Target, a DUF309 domain-containing protein from Desulfobulbales: MKNQLRFNPFTDRLSRDIRNELSSALALSLKEGSEKPVMTVAQQFLATEPAEIYVAYINERLHRYRKAIESISGKIDDPFLRSFMLWDLELFFEMHEVLEHDWYHATGETKLLLQALIRAAGVYIKLECDLQPQASKIAAKALPVLEAQHDTLAAYFPPERLIGALKSKSLTPPKLLTGY

Starting binder, a 66-residue minibinder: MSREIENLIDRIIFMLEIGRFDDKEIEKLIRYIAKRFDLDEKEVKKLVKEENFDKLYEKMKEKAEQ

Structure prediction before any mutation:
Amino acid sequence: MKNQLRFNPFTDRLSRDIRNELSSALALSLKEGSEKPVMTVAQQFLATEPAEIYVAYINERLHRYRKAIESISGKIDDPFLRSFMLWDLELFFEMHEVLEHDWYHATGETKLLLQALIRAAGVYIKLECDLQPQASKIAAKALPVLEAQHDTLAAYFPPERLIGALKSKSLTPPKLLTGY
Amino acid sequence: MSREIENLIDRIIFMLEIGRFDDKEIEKLIRYIAKRFDLDEKEVKKLVKEENFDKLYEKMKEKAEQ
Repeated sequence: MKNQLRFNPFTDRLSRDIRNELSSALALSLKEGSEKPVMTVAQQFLATEPAEIYVAYINERLHRYRKAIESISGKIDDPFLRSFMLWDLELFFEMHEVLEHDWYHATGETKLLLQALIRAAGVYIKLECDLQPQASKIAAKALPVLEAQHDTLAAYFPPERLIGALKSKSLTPPKLLTGY
Repeated sequence: MSREIENLIDRIIFMLEIGRFDDKEIEKLIRYIAKRFDLDEKEVKKLVKEENFDKLYEKMKEKAEQ
């Protein structure tokens, strides 16, 4: 029996529920400066004794979430820097949940750039699940805005790290702040 | 078109693109889109199932602009 389940929120309900609930809990954990929300959700799923693919996902996410909480909570007010820190932890779906409030209330060029960054994360959300056509459509929406705001990005990292990856649809997401 | 309506459309489309919703939420969302934007529910369902979100966005925007 080697028809293995994959963690895939686009085809598997439990994958989607875990991803969605953990991501919402991370947004709350970052706001409160506390691991309690993410641990509560993780423990609720783990208590059901799910298959290994779900346990592995939850534990790997908790590892990254602890790093995110330690580095961001109470320390980073700049939504762009927060975006790039989440990106470098490969927390792409979580970027949407964490940044929605900032995006909704933003105006002008800030709103456009936040929207483009959330879309850029969406490219990798799709690529991680082998959805290349959908990833290409999202990238086409994000790229003009990122290119137009090249100088704003340059204050944080060489913009080609992100723009180049989206154009090539590199399966390995770039590290923006660290460059590795 | 108002900023609030533009935000609503953009948010709906982005959430559909990234697969935010479960099956029950998708069915409720299809009915909501059809009612809120005066669109044919069967056409909205077709576009969502086909992942033709560019066309769905265009239809929602057209209706919002009267």

The site is mostly helical. The target offers aromatic and aliphatic surfaces at F93, H96, W103, Y104, I118 and I125, among charged residues such as E97, E100, K111, R119 and K141. The binder meets them mainly with helix 1 and the loop that follows it.

All structures and binding effects here are computed, not measured. Each variant is made from the template, the best design so far, and compared with it.

## Variant 1: D10S+E17F+E51W

Is this variant expected to keep, gain or lose binding?

Result: It is likely to lose a great deal, and the template stays. In the template, binder D10 rests against target W103, while binder E17 forms a salt bridge with target K141 and a backbone hydrogen bond with K126. Binder E51 only grazes the target. The variant cannot be placed reliably, so no single substitution can be blamed.

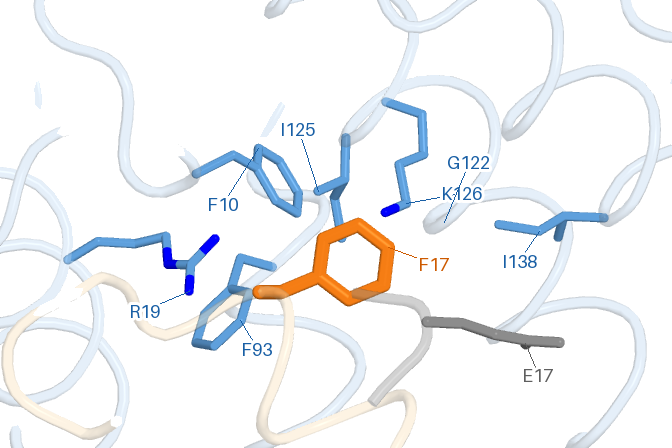
E17F laid onto the template's pose near target I125, K126 and I138, with the old side chain gray, the new one orange and target residues blue. Each close-up shows one of several predicted models, with close polar atoms joined by dashes; some don't hold up in repeat predictions, and the text doesn't count them.

## Variant 2: E17M

Would you expect E17M to help the binder engage the target?

Result: No, it should greatly hinder engagement, and it is not kept. Methionine is uncharged and cannot form the salt bridge from helix 1 to target K141. That loss may matter in this template, but without a dependable pose the cause remains uncertain.

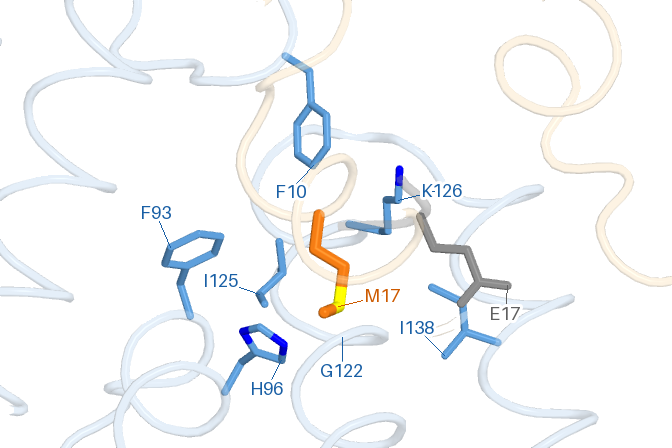
E17M laid onto the template's pose near target G122, I125, K126 and I138.

## Variant 3: N7D

Does N7D leave affinity intact?

Result: No, predicted affinity drops, so N7 stays. This helix 1 asparagine lies against target W103 and Y104 and hydrogen-bonds to K111. Aspartate instead pairs with target R119 in a shifted pose, and binder R3 and D10 lose their contacts with target A106 and W103, respectively. The new charge seems to draw the helix away from a better fit.

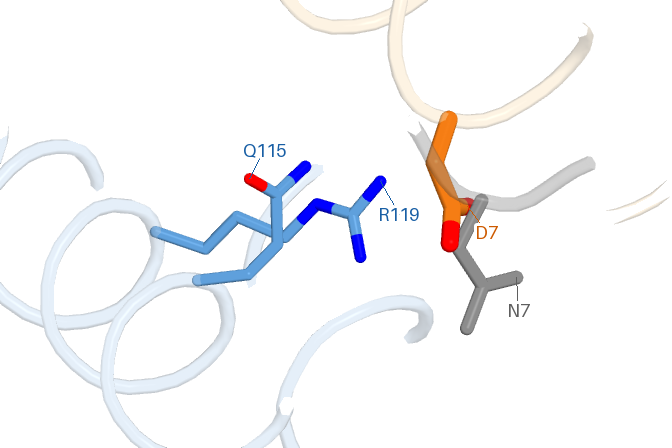
N7D near target Q115 and R119, with the old binder laid onto the new pose.

## Variant 4: E17Y+R20S+D23Y

Is it true that this variant binds more poorly than the template?

Result: Yes, it is predicted to bind far more poorly and is set aside. Binder R20, in the loop after helix 1, lies against target F93 and pairs with E97, whereas binder D23 only brushes target R16. The variant has no trustworthy pose. Removing salt bridges at both binder positions 17 and 20 may contribute.

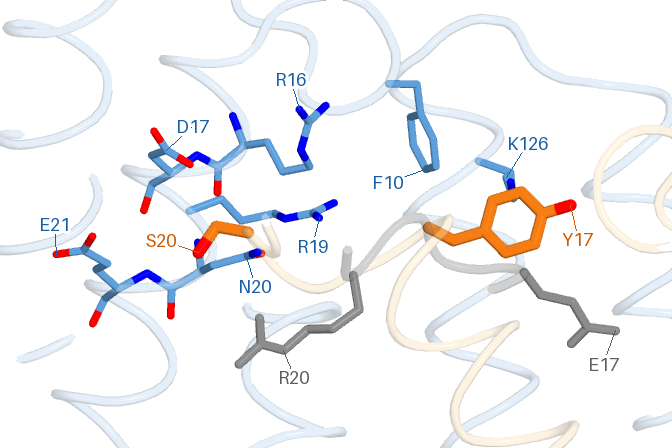
R20S and E17Y laid onto the template's pose near target R19, N20 and K126.

## Variant 5: N7Q+D22Y

What does N7Q+D22Y do to binding?

Result: It severely impairs modelled binding, and the template is unchanged. Glutamine lengthens the amide side chain that fits against target W103, Y104 and K111. Tyrosine replaces a binder loop charge that sits near the like-charged target D17. Either larger side chain could be hard to accommodate, but no reliable pose is available to tell.

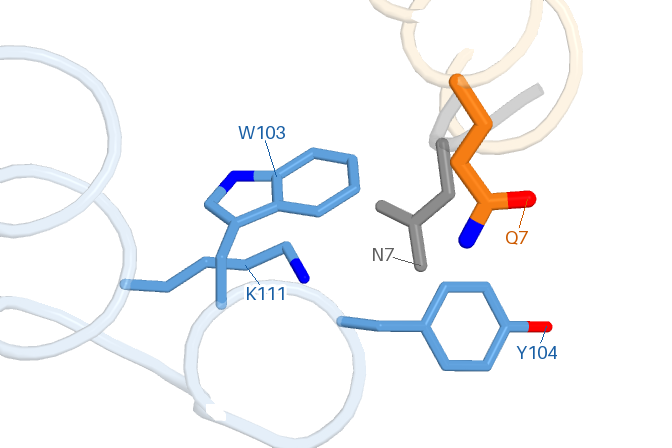
N7Q laid onto the template's pose beside target W103, Y104 and K111.

## Variant 6: F14S+E17Y+R20T

Does this combination improve binding, or is it a liability?

Result: It is predicted to be a major liability and is dropped. Binder F14, in helix 1, nestles against target H96, I118 and R119, a surface that serine is probably too small to cover. The charges at binder positions 17 and 20 also disappear. No convincing pose emerges, and the effects cannot be separated.

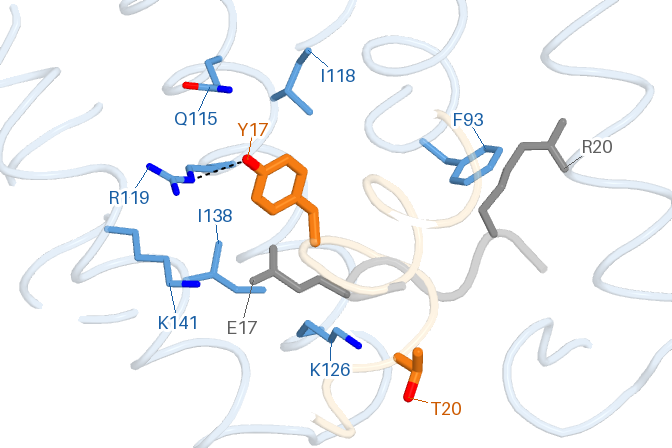
E17Y and R20T with target F93, R119, K126 and K141.

## Variant 7: I18V+R20K

Should this variant keep, gain or lose binding?

Result: It is likely to lose binding, so the template stands. Binder I18, at the end of helix 1, touches target F93, H96 and I125, but the shorter valine reaches only F93 of these. Binder K20 preserves the salt bridge to target E97 and picks up H96, while losing the backbone hydrogen bond to target N20. The pose shifts, and binder N7 leaves target Y104. Reduced hydrophobic packing is a plausible cause, though I18V is not tested alone.

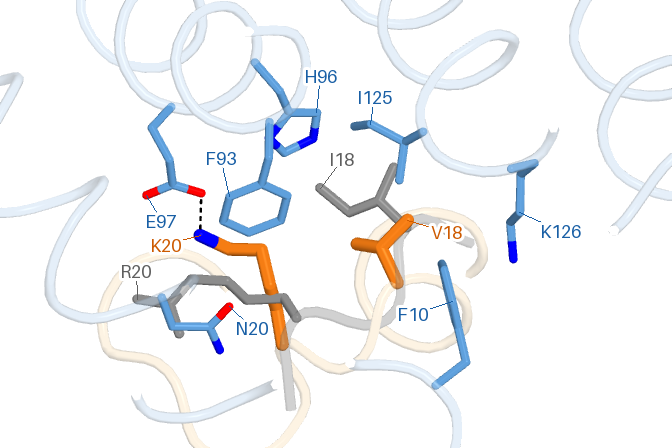
I18V and R20K with target F93, H96, E97 and I125.

## Variant 8: I13S+F21I

Would you expect I13S+F21I to help engagement?

Result: No, it should hinder engagement, and neither substitution is kept. Binder position 13 has no lasting target contact with either side chain, and F21I removes only a glancing contact with target R16. Farther away, binder R3 loses its hydrogen bond to target A106. The original hydrophobic residues may support the binder's own fold, but the contacts do not establish this.

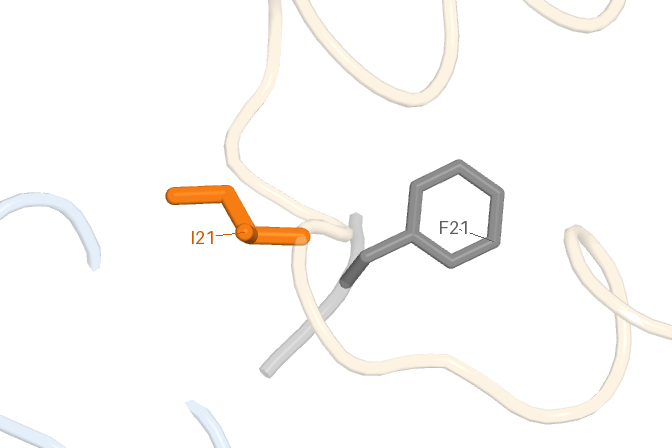
F21I, with no target residue close enough to be drawn.

## Variant 9: Y32F

Does Y32F leave affinity unchanged?

Result: No, predicted affinity increases, and this variant becomes the template. The substitution removes a hydroxyl group from binder helix 2. Neither tyrosine nor phenylalanine makes sustained contact with the target there, so the contacts do not explain the gain.

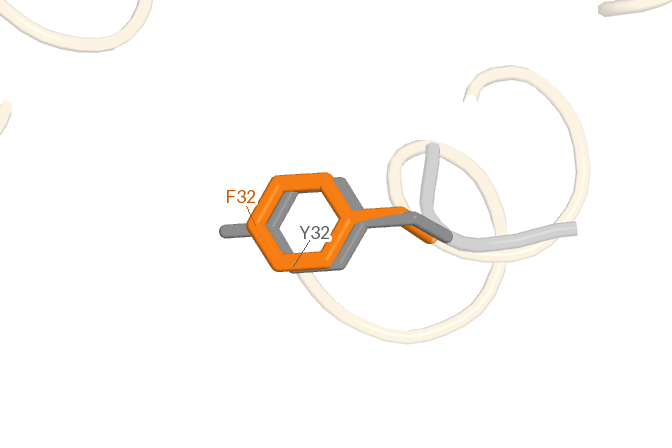
Y32F, with no target residue close enough to be drawn.

## Variant 10: F14W+D54Y

A colleague thinks this variant binds more poorly than the template. Do you agree?

Result: Yes, its computed binding is far poorer, and it is discarded. In the current template, binder F14 contacts target W103, Q115 and R119. The bulkier tryptophan meets H96 and I118 instead. In binder helix 4, D54Y reduces a salt bridge with target K141 to a faint touch, and binder N7 also loses a hydrogen bond to the backbone of target Y104. Both ring size and lost charge could contribute.

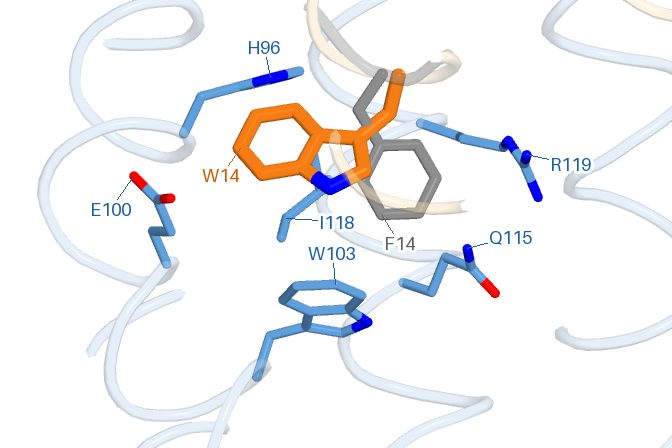
F14W among target H96, W103, Q115, I118 and R119.

## Variant 11: E51S

What does E51S do to binding?

Result: It impairs predicted binding, so E51 remains. This binder loop glutamate only skims target K126, Q134 and K137, and serine no longer reaches K126. A negative charge near these lysines may provide attraction even without close contact.

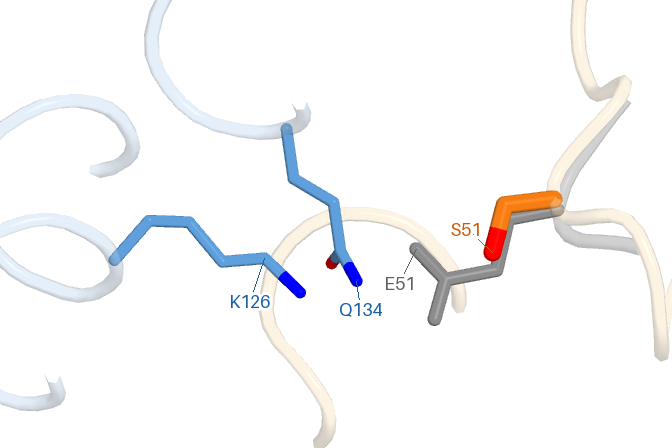
E51S near target K126 and Q134.

## Variant 12: R20L

Is R20L an improvement or a liability?

Result: It is modelled as a serious liability and is not carried forward. Binder R20 combines packing against target F93, a salt bridge to E97 and a backbone hydrogen bond to N20. With leucine, the binder finds no dependable placement. This single substitution suggests that the position needs length and positive charge as well as a nonpolar surface.

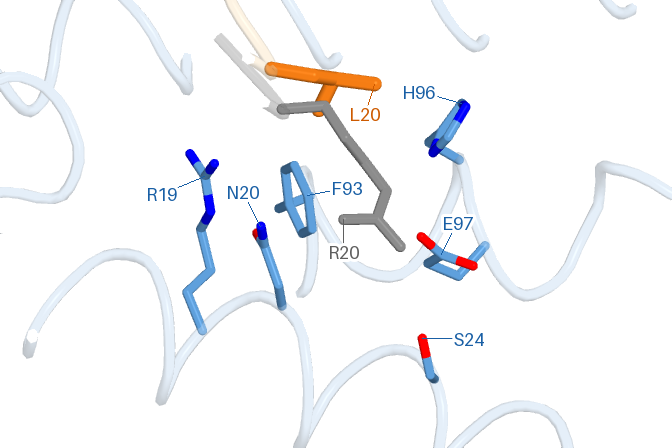
R20L with target N20, F93 and E97.

## Variant 13: R3W+R20S

Is this variant likely to keep, gain or lose binding?

Result: It is expected to lose binding, and the template holds. Early in binder helix 1, R3W trades a hydrogen bond to the backbone of target A106 for contact with Y104. Binder S20 retains the backbone bond to target N20 but reaches neither F93 nor E97, again suggesting that a long, positive side chain helps. Binder F14 also moves from target W103 and Q115 to H96 and I118.

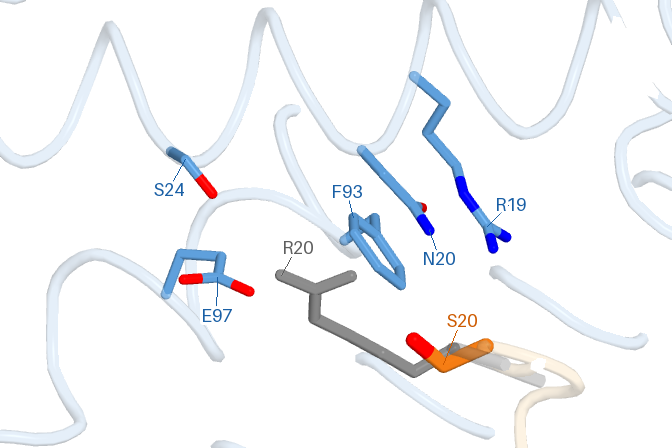
R20S with target N20, S24, F93 and E97.

## Variant 14: E17M+D22G+R31K

Would you expect this combination to help the binder engage the target?

Result: Yes, it should help greatly, and all three substitutions enter the template. Binder M17 gives up salt bridges with target R119 and K141 to lie against I118, R119 and I138, a surface suited to a flexible nonpolar chain. Its backbone bond to target K126 survives. D22G removes a negative charge near target D17, probably easing repulsion, while binder position 31 stays off the interface. Binder D10 gains polar bonds to target K111 and Q115, and binder R3 now touches target H105.

E17M alone fares very badly in the starting design. Its effect therefore seems to depend on context, whether that comes from D22G, R31K or the inherited Y32F.

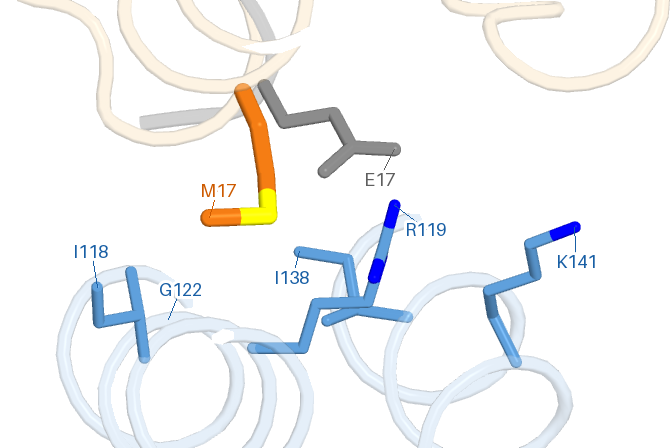
E17M among target I118, R119, I138 and K141.

## Variant 15: D10I+R20K

Does D10I+R20K leave affinity as it is?

Result: No, computed affinity rises, and this is the new template. Binder I10 gives up aspartate's polar bonds and rests against target W103 and Q115, where a nonpolar side chain may suit the indole ring. Binder K20 loses a hydrogen bond to target S24 but keeps the links to N20, F93 and E97. Nearby, binder I18 gains a backbone bond to target R19. Neither substitution can take sole credit, but lysine is evidently tolerated at position 20.

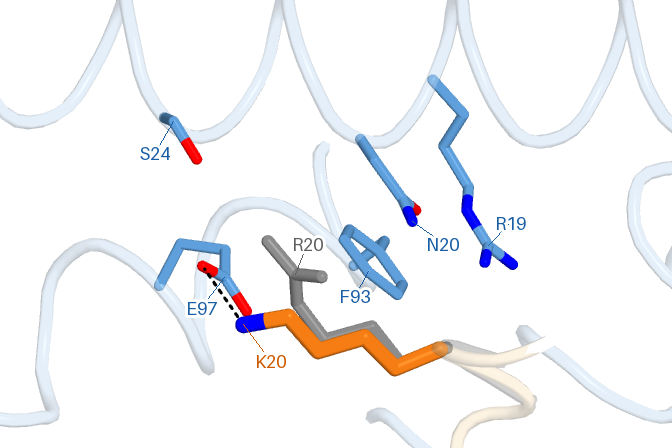
R20K with target N20, S24, F93 and E97.

## Variant 16: I10V

Is it true that the I10V variant binds more poorly than the template?

Result: No, predicted binding is comparable, and the template keeps I10. Valine touches the same target residues, W103 and Q115, so isoleucine's extra carbon appears to add little here.

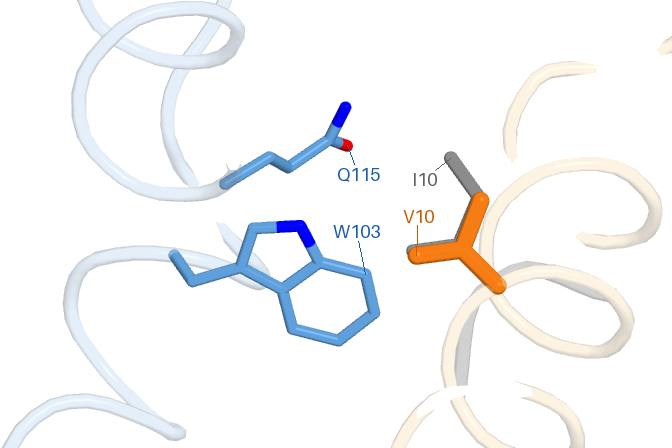
I10V beside target W103 and Q115.

## Variant 17: E4D+M17Q+E51D

What does this combination do to binding?

Result: It impairs modelled binding and is not adopted. Binder D4 gains a hydrogen bond to target Y104, but the polar Q17 loses methionine's packing against target I118 and R119. Binder E51, which in this template pairs with target K126, gives way to a shorter aspartate that only hydrogen-bonds to target Q134. Together, these losses seem to outweigh the new bonds.

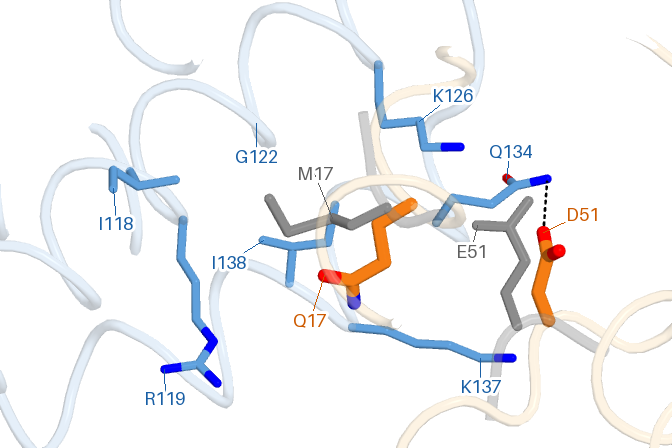
M17Q and E51D with target I118, R119, K126, Q134 and I138.

## What this target wants from a binder

The best design is variant 15, which carries D10I+E17M+R20K+D22G+R31K+Y32F. It has a confidently modelled interface and is predicted to bind far better than the start.

Its sequence: MSREIENLIIRIIFMLMIGKFGDKEIEKLIKFIAKRFDLDEKEVKKLVKEENFDKLYEKMKEKAEQ

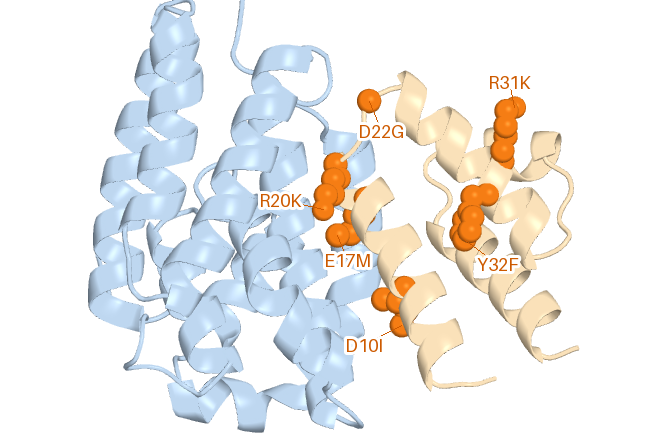
The final complex, with the target pale blue, the binder pale orange and side chains that differ from the start as orange spheres.

The predictions favor a binder helix with a largely nonpolar face: isoleucine or valine at position 10 against target W103, phenylalanine at 14 against H96, I118 and R119, and isoleucine at 18 against F93, H96 and I125. Methionine at 17 fits target I118 and I138, although it is favored only alongside other substitutions.

Around that face, they favor asparagine at binder position 7, beside target Y104 and K111, and arginine or lysine at 20 to span target F93 and E97. Binder E51 and D54 supply negative charges for target K126 and K141. Binder R11 pairs with target E100, though it is never varied.

The predictions argue against aspartate at binder position 7, an uncharged residue at 20 and a shortened side chain at 51. Less directly, because the evidence comes from combined substitutions, they discourage resizing F14, trimming I18, removing the charge of D54 or leaving an acidic residue near target D17.